User: The target is a carrier domain-containing protein from Pseudoalteromonas, and the binder is a nanobody.

Target: MSLARNIENTIYQTLIEKHGEDITNTINKDESLITAGLLDSMDFITMLMNLENTFDIDIDFEDVDPVSFTAINGLVKLLSEQENA

Starting design: QWQLVESGGGLVQAGGSLRLSCTASGFQDMKSRRGWYRQTAGNEREWVAFIFHPKLTLYADSVEGRFTISRDNAKNTVYLQMNSLKPEDTAVYYCAALELKRRQGSFTLYWGQGTPVTVSS

Predicted starting complex, target first:
């Protein structure tokens, strides 16, 4: 399974833990998780840190698009395209 | 070994402004996630703002549009500019830093001592 798919699955598990399995039927992967009310900002920061930890990613925030950064598709793209050691 | 020192709190009238500062010592990682929390008596600490990069900031809904977090990496200092203050903003404000513990699969949240802010009506 690709890194991008593994990251996405981990994001979905976070949302399921918070909202239950039915949330997966209503997700717009291009909408900000914060604007959609699925995560507050602290939930998002916590999830981001757990993703960085789980996948051993050191995020470079230079030139990050702040709008897409908090949506599933944008976050997966950011994390899967980082240089890893 | 981390030491976070807040300053800039005080008494201000509603509608006024304050600027909080948080200087870190013993920590050299300019990539650390820095933020602000606040606490009123009898309640849990409430998140206020986080900064990942000068152009990548997040705010609690209750302060968005009124508070601005910024960072001066040369001084290892994070600021919280608080404008249009309300009595509801009265709290002890804590500086925070997150350190990732990659080999342990966890993170640690470090705190300063707090700087009190009172907004009178």
């Amino acid at each position: 399974m690709s890194l991008a798919r593994n990251i996405e699955n981990t994001i979905y598990q976070t949302l399921i833990e918070k909202h239950g399995e039915d949330i997966t039927n209503t997700i717009n992967k291009d909408e900000s998780l914060i604007t959609a009310g699925l995560l507050d900002s602290m939930d998002f920061i916590t999830m981001l840190m757990n993703l960085e930890n789980t996948f051993d990613i050191d995020i470079d925030f230079e030139d990050v698009d702040p709008v897409s950064f908090t949506a599933i598709n944008g976050l997966v793209k950011l994390l899967s395209e980082q240089e890893n050691a | 070994q981390w030491q976070l020192v807040e300053s800039g709190g005080g008494l201000v009238q509603a509608g006024g402004s304050l600027r909080l500062s948080c200087t870190a010592s013993g920590f050299q990682d300019m990539k650390s996630r820095r933020g602000w929390y606040r606490q009123t008596a009898g309640n849990e600490r409430e998140w206020v703002a986080f900064i990942f990069h000068p152009k990548l900031t997040l705010y609690a809904d209750s302060v968005e549009g009124r508070f601005t977090i910024s960072r001066d990496n040369a001084k290892n200092t994070v600021y919280l500019q608080m404008n249009s203050l309300k009595p509801e903003d009265t709290a002890v404000y804590y500086c925070a830093a997150l350190e990732l513990k990659r080999r342990q699969g966890s993170f640690t949240l470090y705190w300063g001592q707090g700087t009190p802010v009172t907004v009178s009506s």

How does the design sit?

Advisor: It has no reliably predicted placement on the target. All structures and binding effects here are computed, not measured. Numbering runs sequentially along each chain, without an antibody scheme.

User: What do the binder mutations F52W, L58Q and R102A do?

Advisor: They rank lower than the start, which remains the baseline. Neither design docks convincingly, so contacts cannot explain why.

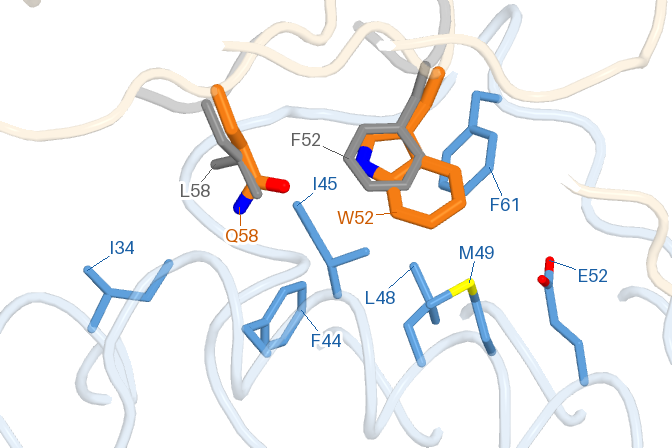
F52W and L58Q near target I45, L48 and F61, with old side chains gray, new ones orange and target residues blue. Throughout, dashed lines are the polar contacts of just the one model drawn; only those that persist from model to model count as bonds in the text.

User: And R33Y, L56M, L98Y and G105R?

Advisor: This variant is a predicted gain and becomes the baseline. A defined pose appears: Y33 in CDR1 lies against target L48, M49 and F61 and hydrogen-bonds to E52. M56 in CDR2 meets target F61, V64, P66 and F69. In CDR3, Y98 covers target I45 and M49, while R105 only grazes the surface. Covering hydrophobic residues probably helps, though no mutation is isolated.

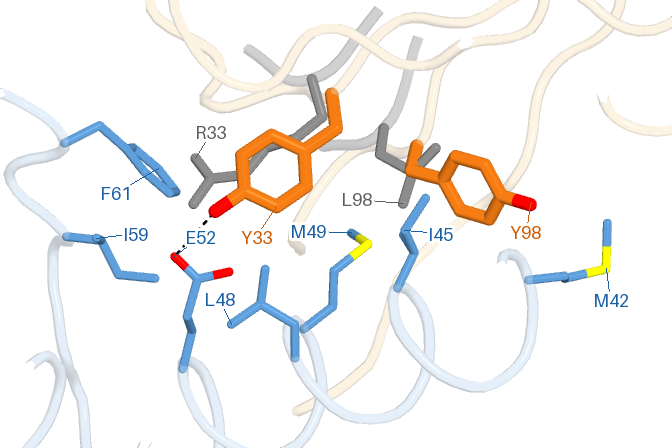
R33Y and L98Y with target I45, M49, E52 and F61.

User: What about S106I?

Advisor: It ranks about level, so S106 stays. This CDR3 position loses its backbone hydrogen bond to target N53, perhaps offset by new contacts elsewhere with target S41 and M42.

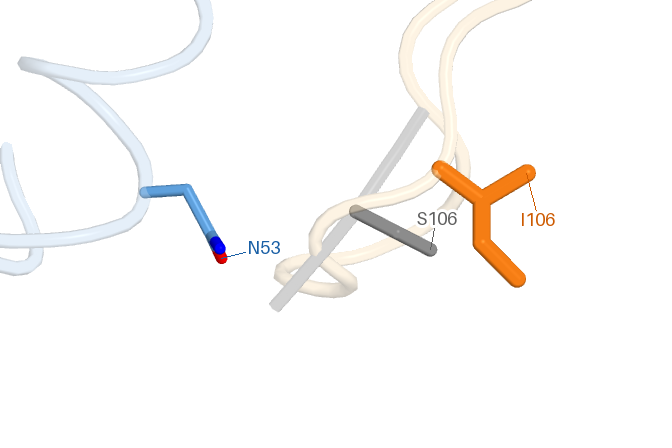
S106I beside target N53.

User: How does F52L fare?

Advisor: Predicted affinity hardly moves, and the baseline stands. Leucine keeps target F61 and F69 but loses I45 and L48, suggesting this CDR2 ring is dispensable.

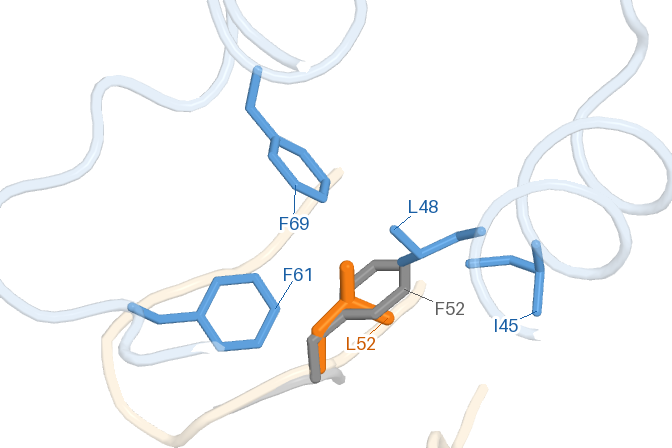
F52L with target I45, L48, F61 and F69.

User: And F52L with H53Y, R105Q and F107T?

Advisor: The combination is computed to be unfavorable. Y53 only brushes target F61, where histidine packed, and T107 loses target T46. Q105 meets target N53, but binder S106 loses its bond there. Since F52L alone is neutral, the other mutations probably contribute.

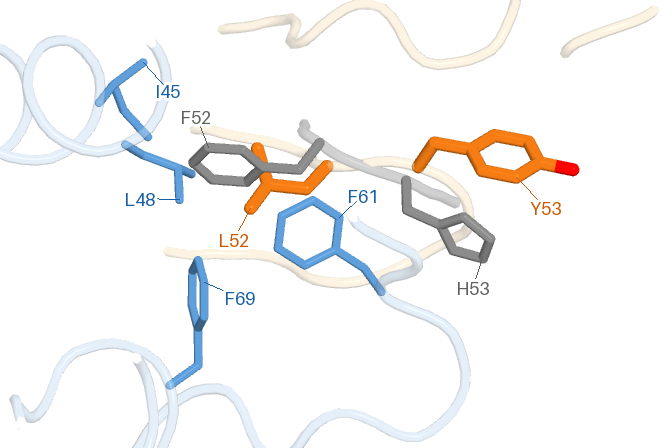
F52L and H53Y near target F61 and F69.

User: What does L100F do?

Advisor: The ranking is essentially unchanged, so L100 stays in CDR3. The ring keeps target M49 and trades E52 for N53. Two neighboring hydrogen bonds disappear, possibly balanced by binder L109 reaching target M42.

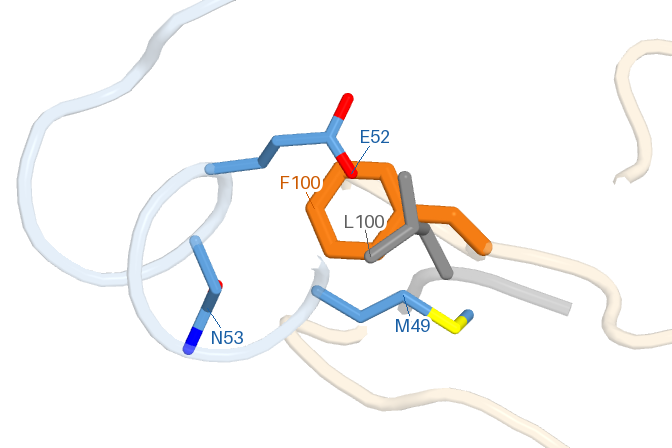
L100F with target M49, E52 and N53.

User: How about F52Y, L100Y and F107D?

Advisor: Predicted affinity falls, and no dependable pose remains. All three original residues touch hydrophobic target side chains, so added polarity may be the cost.

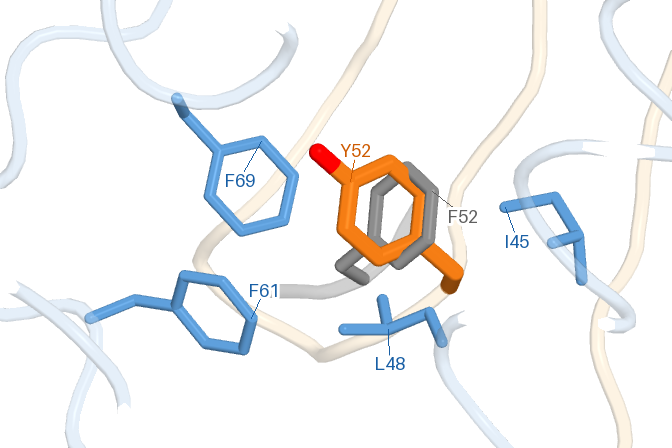
F52Y with target I45, L48, F61 and F69.

User: What happens with F107H?

Advisor: It is predicted to stabilize the complex and is carried forward. Histidine preserves phenylalanine's contacts with target T46 and M49 and adds a hydrogen bond to N50, so a polar ring seems to suit this spot. Elsewhere, contacts form with target S41 and M42, although binder R102 loses its salt bridge to target D56.

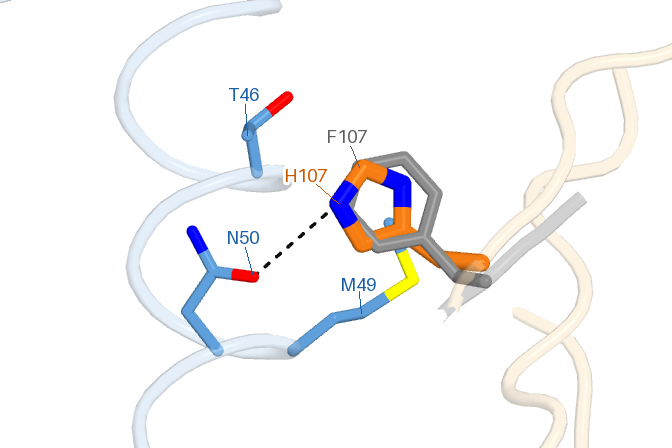
F107H with target T46, M49 and N50.

User: And F50Y, F52D, L100Y and R102P?

Advisor: They bring a large predicted loss, leaving the placement uncertain. Aspartate puts charge where F52 met target I45, L48, F61 and F69, and proline cannot reproduce R102's hydrogen bonds to the target backbone. Either could matter, but the effects are not separated.

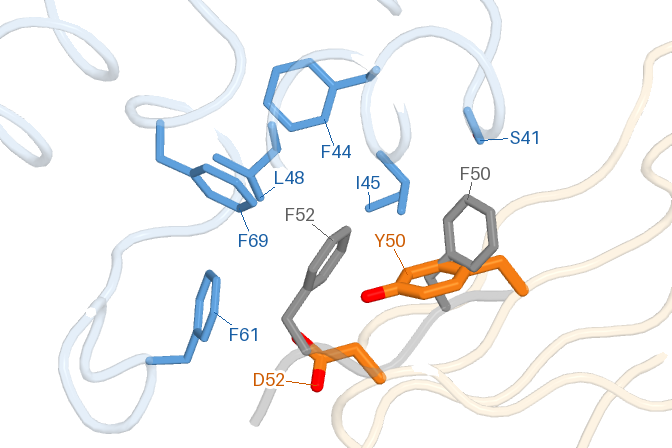
F52D and F50Y near target S41, I45 and F61.

User: What about F52L, L58F and L100R?

Advisor: This variant ranks higher and becomes the baseline. Where L58 touched only target T70, F58 also reaches I34, S41, F44 and I45. R100 gives up leucine's contact with target M49 for salt bridges to D56 and D58, plus hydrogen bonds to N53 and the backbone of E52 and I57. L52 again covers less than phenylalanine. Both broader packing and charge pairing plausibly contribute.

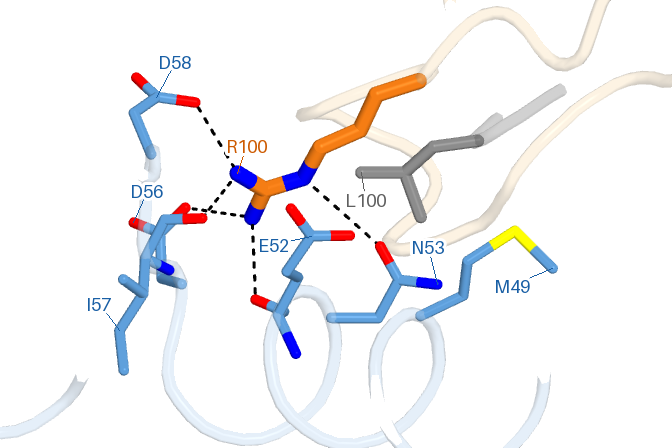
L100R with target E52, N53, D56, I57 and D58.

User: How does H53S compare?

Advisor: Predicted affinity rises, so S53 is kept. Histidine simply rested against target F61, whereas serine also hydrogen-bonds to its backbone and touches E62. The smaller residue may let CDR2 settle closer, consistent with a new salt bridge from framework R71 to target E62.

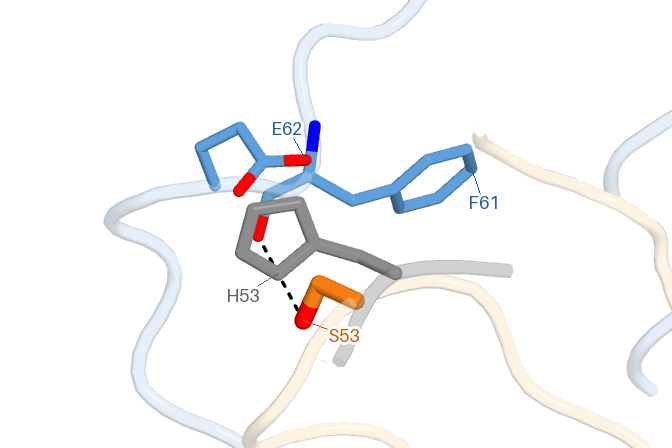
H53S with target F61 and E62.

User: And R102K?

Advisor: It is computed to be roughly neutral, and R102 stays. Lysine retains the salt bridge to target D56 but not D58, which binder R100 already engages.

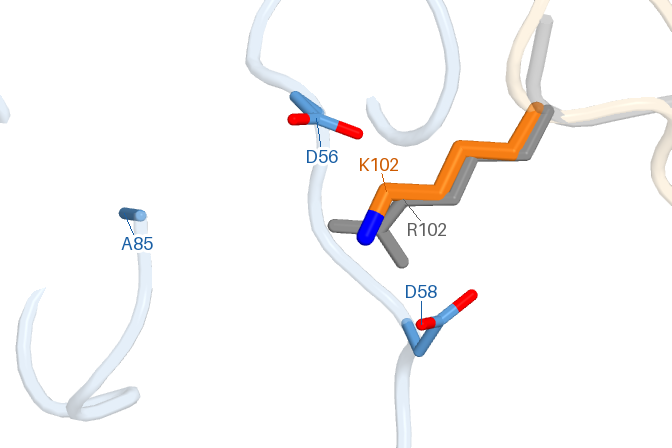
R102K near target D56 and D58.

User: What does F50L do?

Advisor: It is predicted to destabilize the complex. Both side chains touch target I45, but binder S32 loses target F61 and binder R71 loses target E62. The ring may help hold the nanobody's orientation.

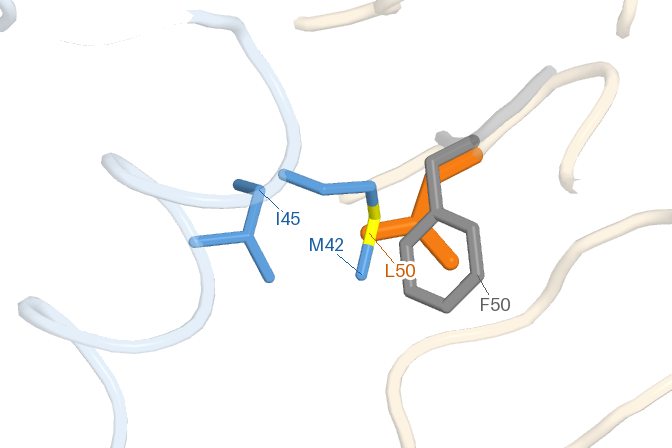
F50L with target M42 and I45.

User: What about L52V?

Advisor: It ranks far lower. Valine still touches target F61, while those same S32 and R71 contacts vanish. A shorter, beta-branched residue may fit poorly, though the contacts hardly explain so large a drop.

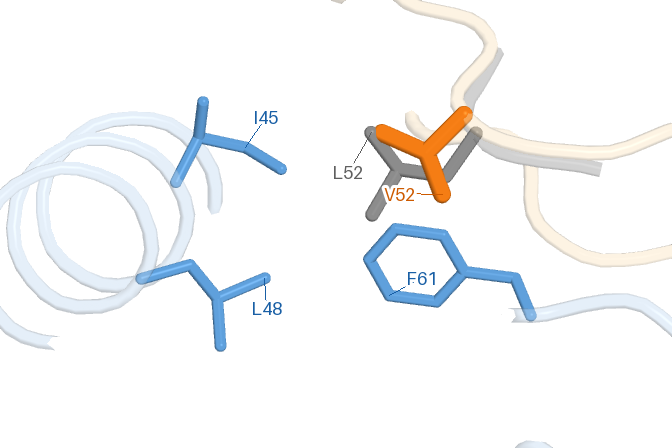
L52V with target I45, L48 and F61.

User: And K55G?

Advisor: That is a predicted loss. Lysine lies against target P66, which glycine scarcely reaches. Lost packing or a looser CDR2 could be responsible.

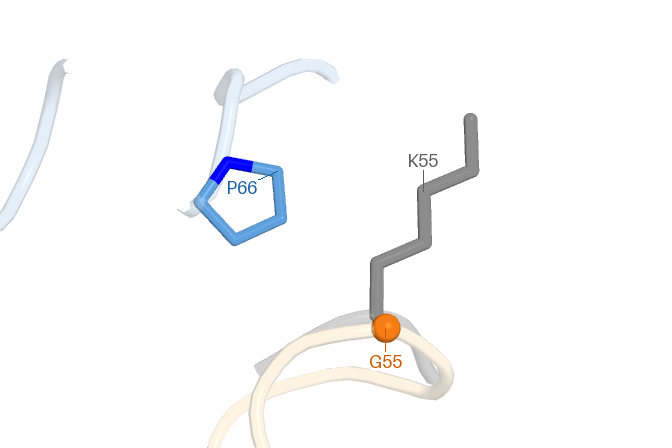
K55G beside target P66.

User: How do S53G, M56F, S106I and H107F fare?

Advisor: Together they are computed to be unfavorable. F56 adds target F44 and T70 to methionine's contacts, but the other three positions lose their hydrogen bonds to target F61, N53 and E52. Those losses may outweigh both the extra packing and new salt bridges from binder K31.

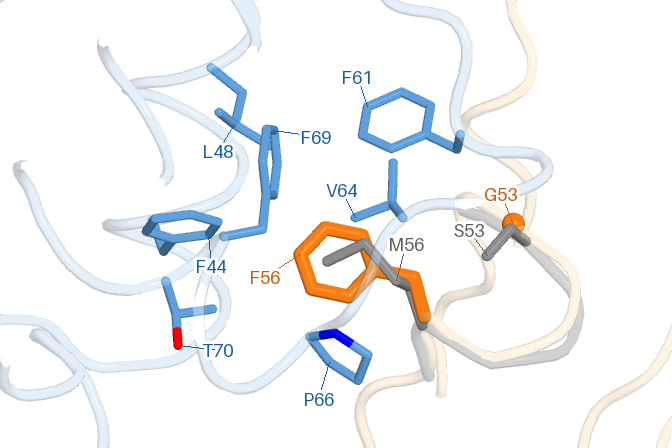
M56F and S53G near target F44, F61, P66 and F69.

User: What about Y33S, F50L, L52Y and K55V?

Advisor: Predicted affinity falls sharply. S33 loses tyrosine's hold on target I45, M49, E52 and F61, while the other three keep their partners and Y52 adds target L48. Removing Y33 is a plausible cause, but F50L also ranks lower alone.

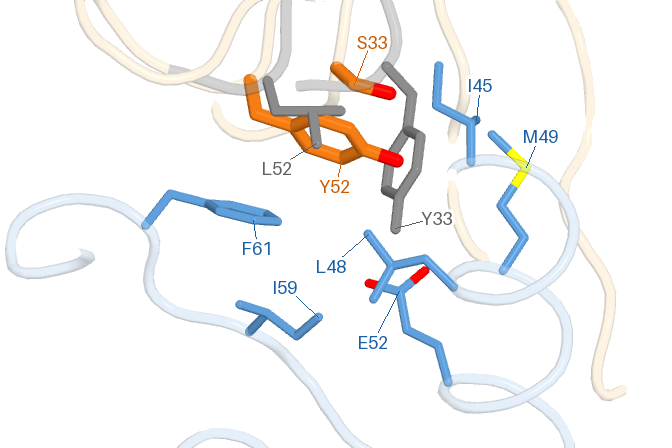
Y33S and L52Y with target L48, M49, E52 and F61.

User: And L52R?

Advisor: It is predicted to destabilize the complex greatly. Arginine keeps target F61 and adds a salt bridge to E52 and a hydrogen bond to the I59 backbone. However, binder S32 and Y33 both lose target F61, suggesting that the long, charged side chain disrupts hydrophobic packing.

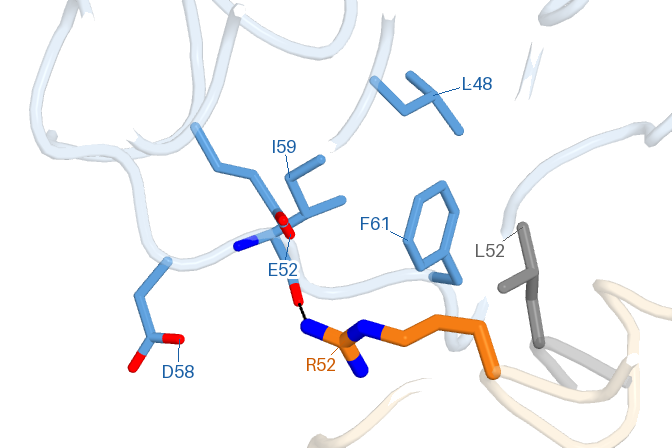
L52R with target E52, I59 and F61.

User: Which design ranks highest overall?

Advisor: The one carrying R33Y, F52L, H53S, L56M, L58F, L98Y, L100R, G105R and F107H. It ranks far above the start, with a confidently predicted interface.

Final design: QWQLVESGGGLVQAGGSLRLSCTASGFQDMKSYRGWYRQTAGNEREWVAFILSPKMTFYADSVEGRFTISRDNAKNTVYLQMNSLKPEDTAVYYCAAYERKRRQRSHTLYWGQGTPVTVSS

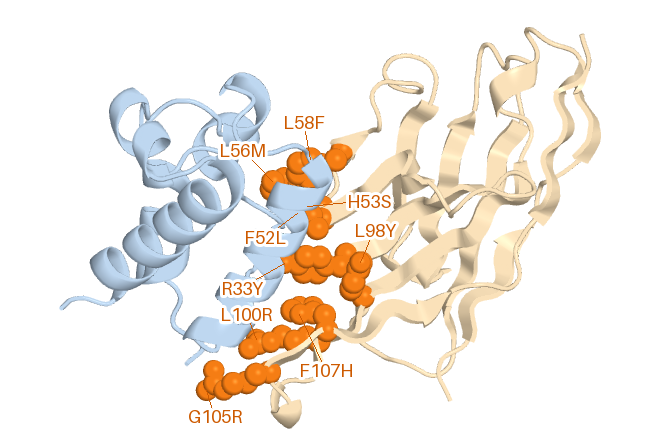
The final complex, with the target pale blue, the binder pale orange and mutated side chains as orange spheres.

User: What does this target want from a binder?

Advisor: The predictions favor hydrophobic cover over target I45, M49, F61 and their neighbors: aromatics at binder positions 33, 50, 58 and 98, methionine at 56, and leucine or phenylalanine at 52. Around that patch, they favor a small hydrogen-bonding residue at 53, a polar ring at 107, and positive charges at 100 and 102 facing target D56 and D58. Several of these preferences rest on grouped mutations.

They disfavor valine or arginine at binder position 52, leucine at 50 and glycine at 55. Extra salt bridges do not assure a predicted gain when existing packing or hydrogen bonds are lost.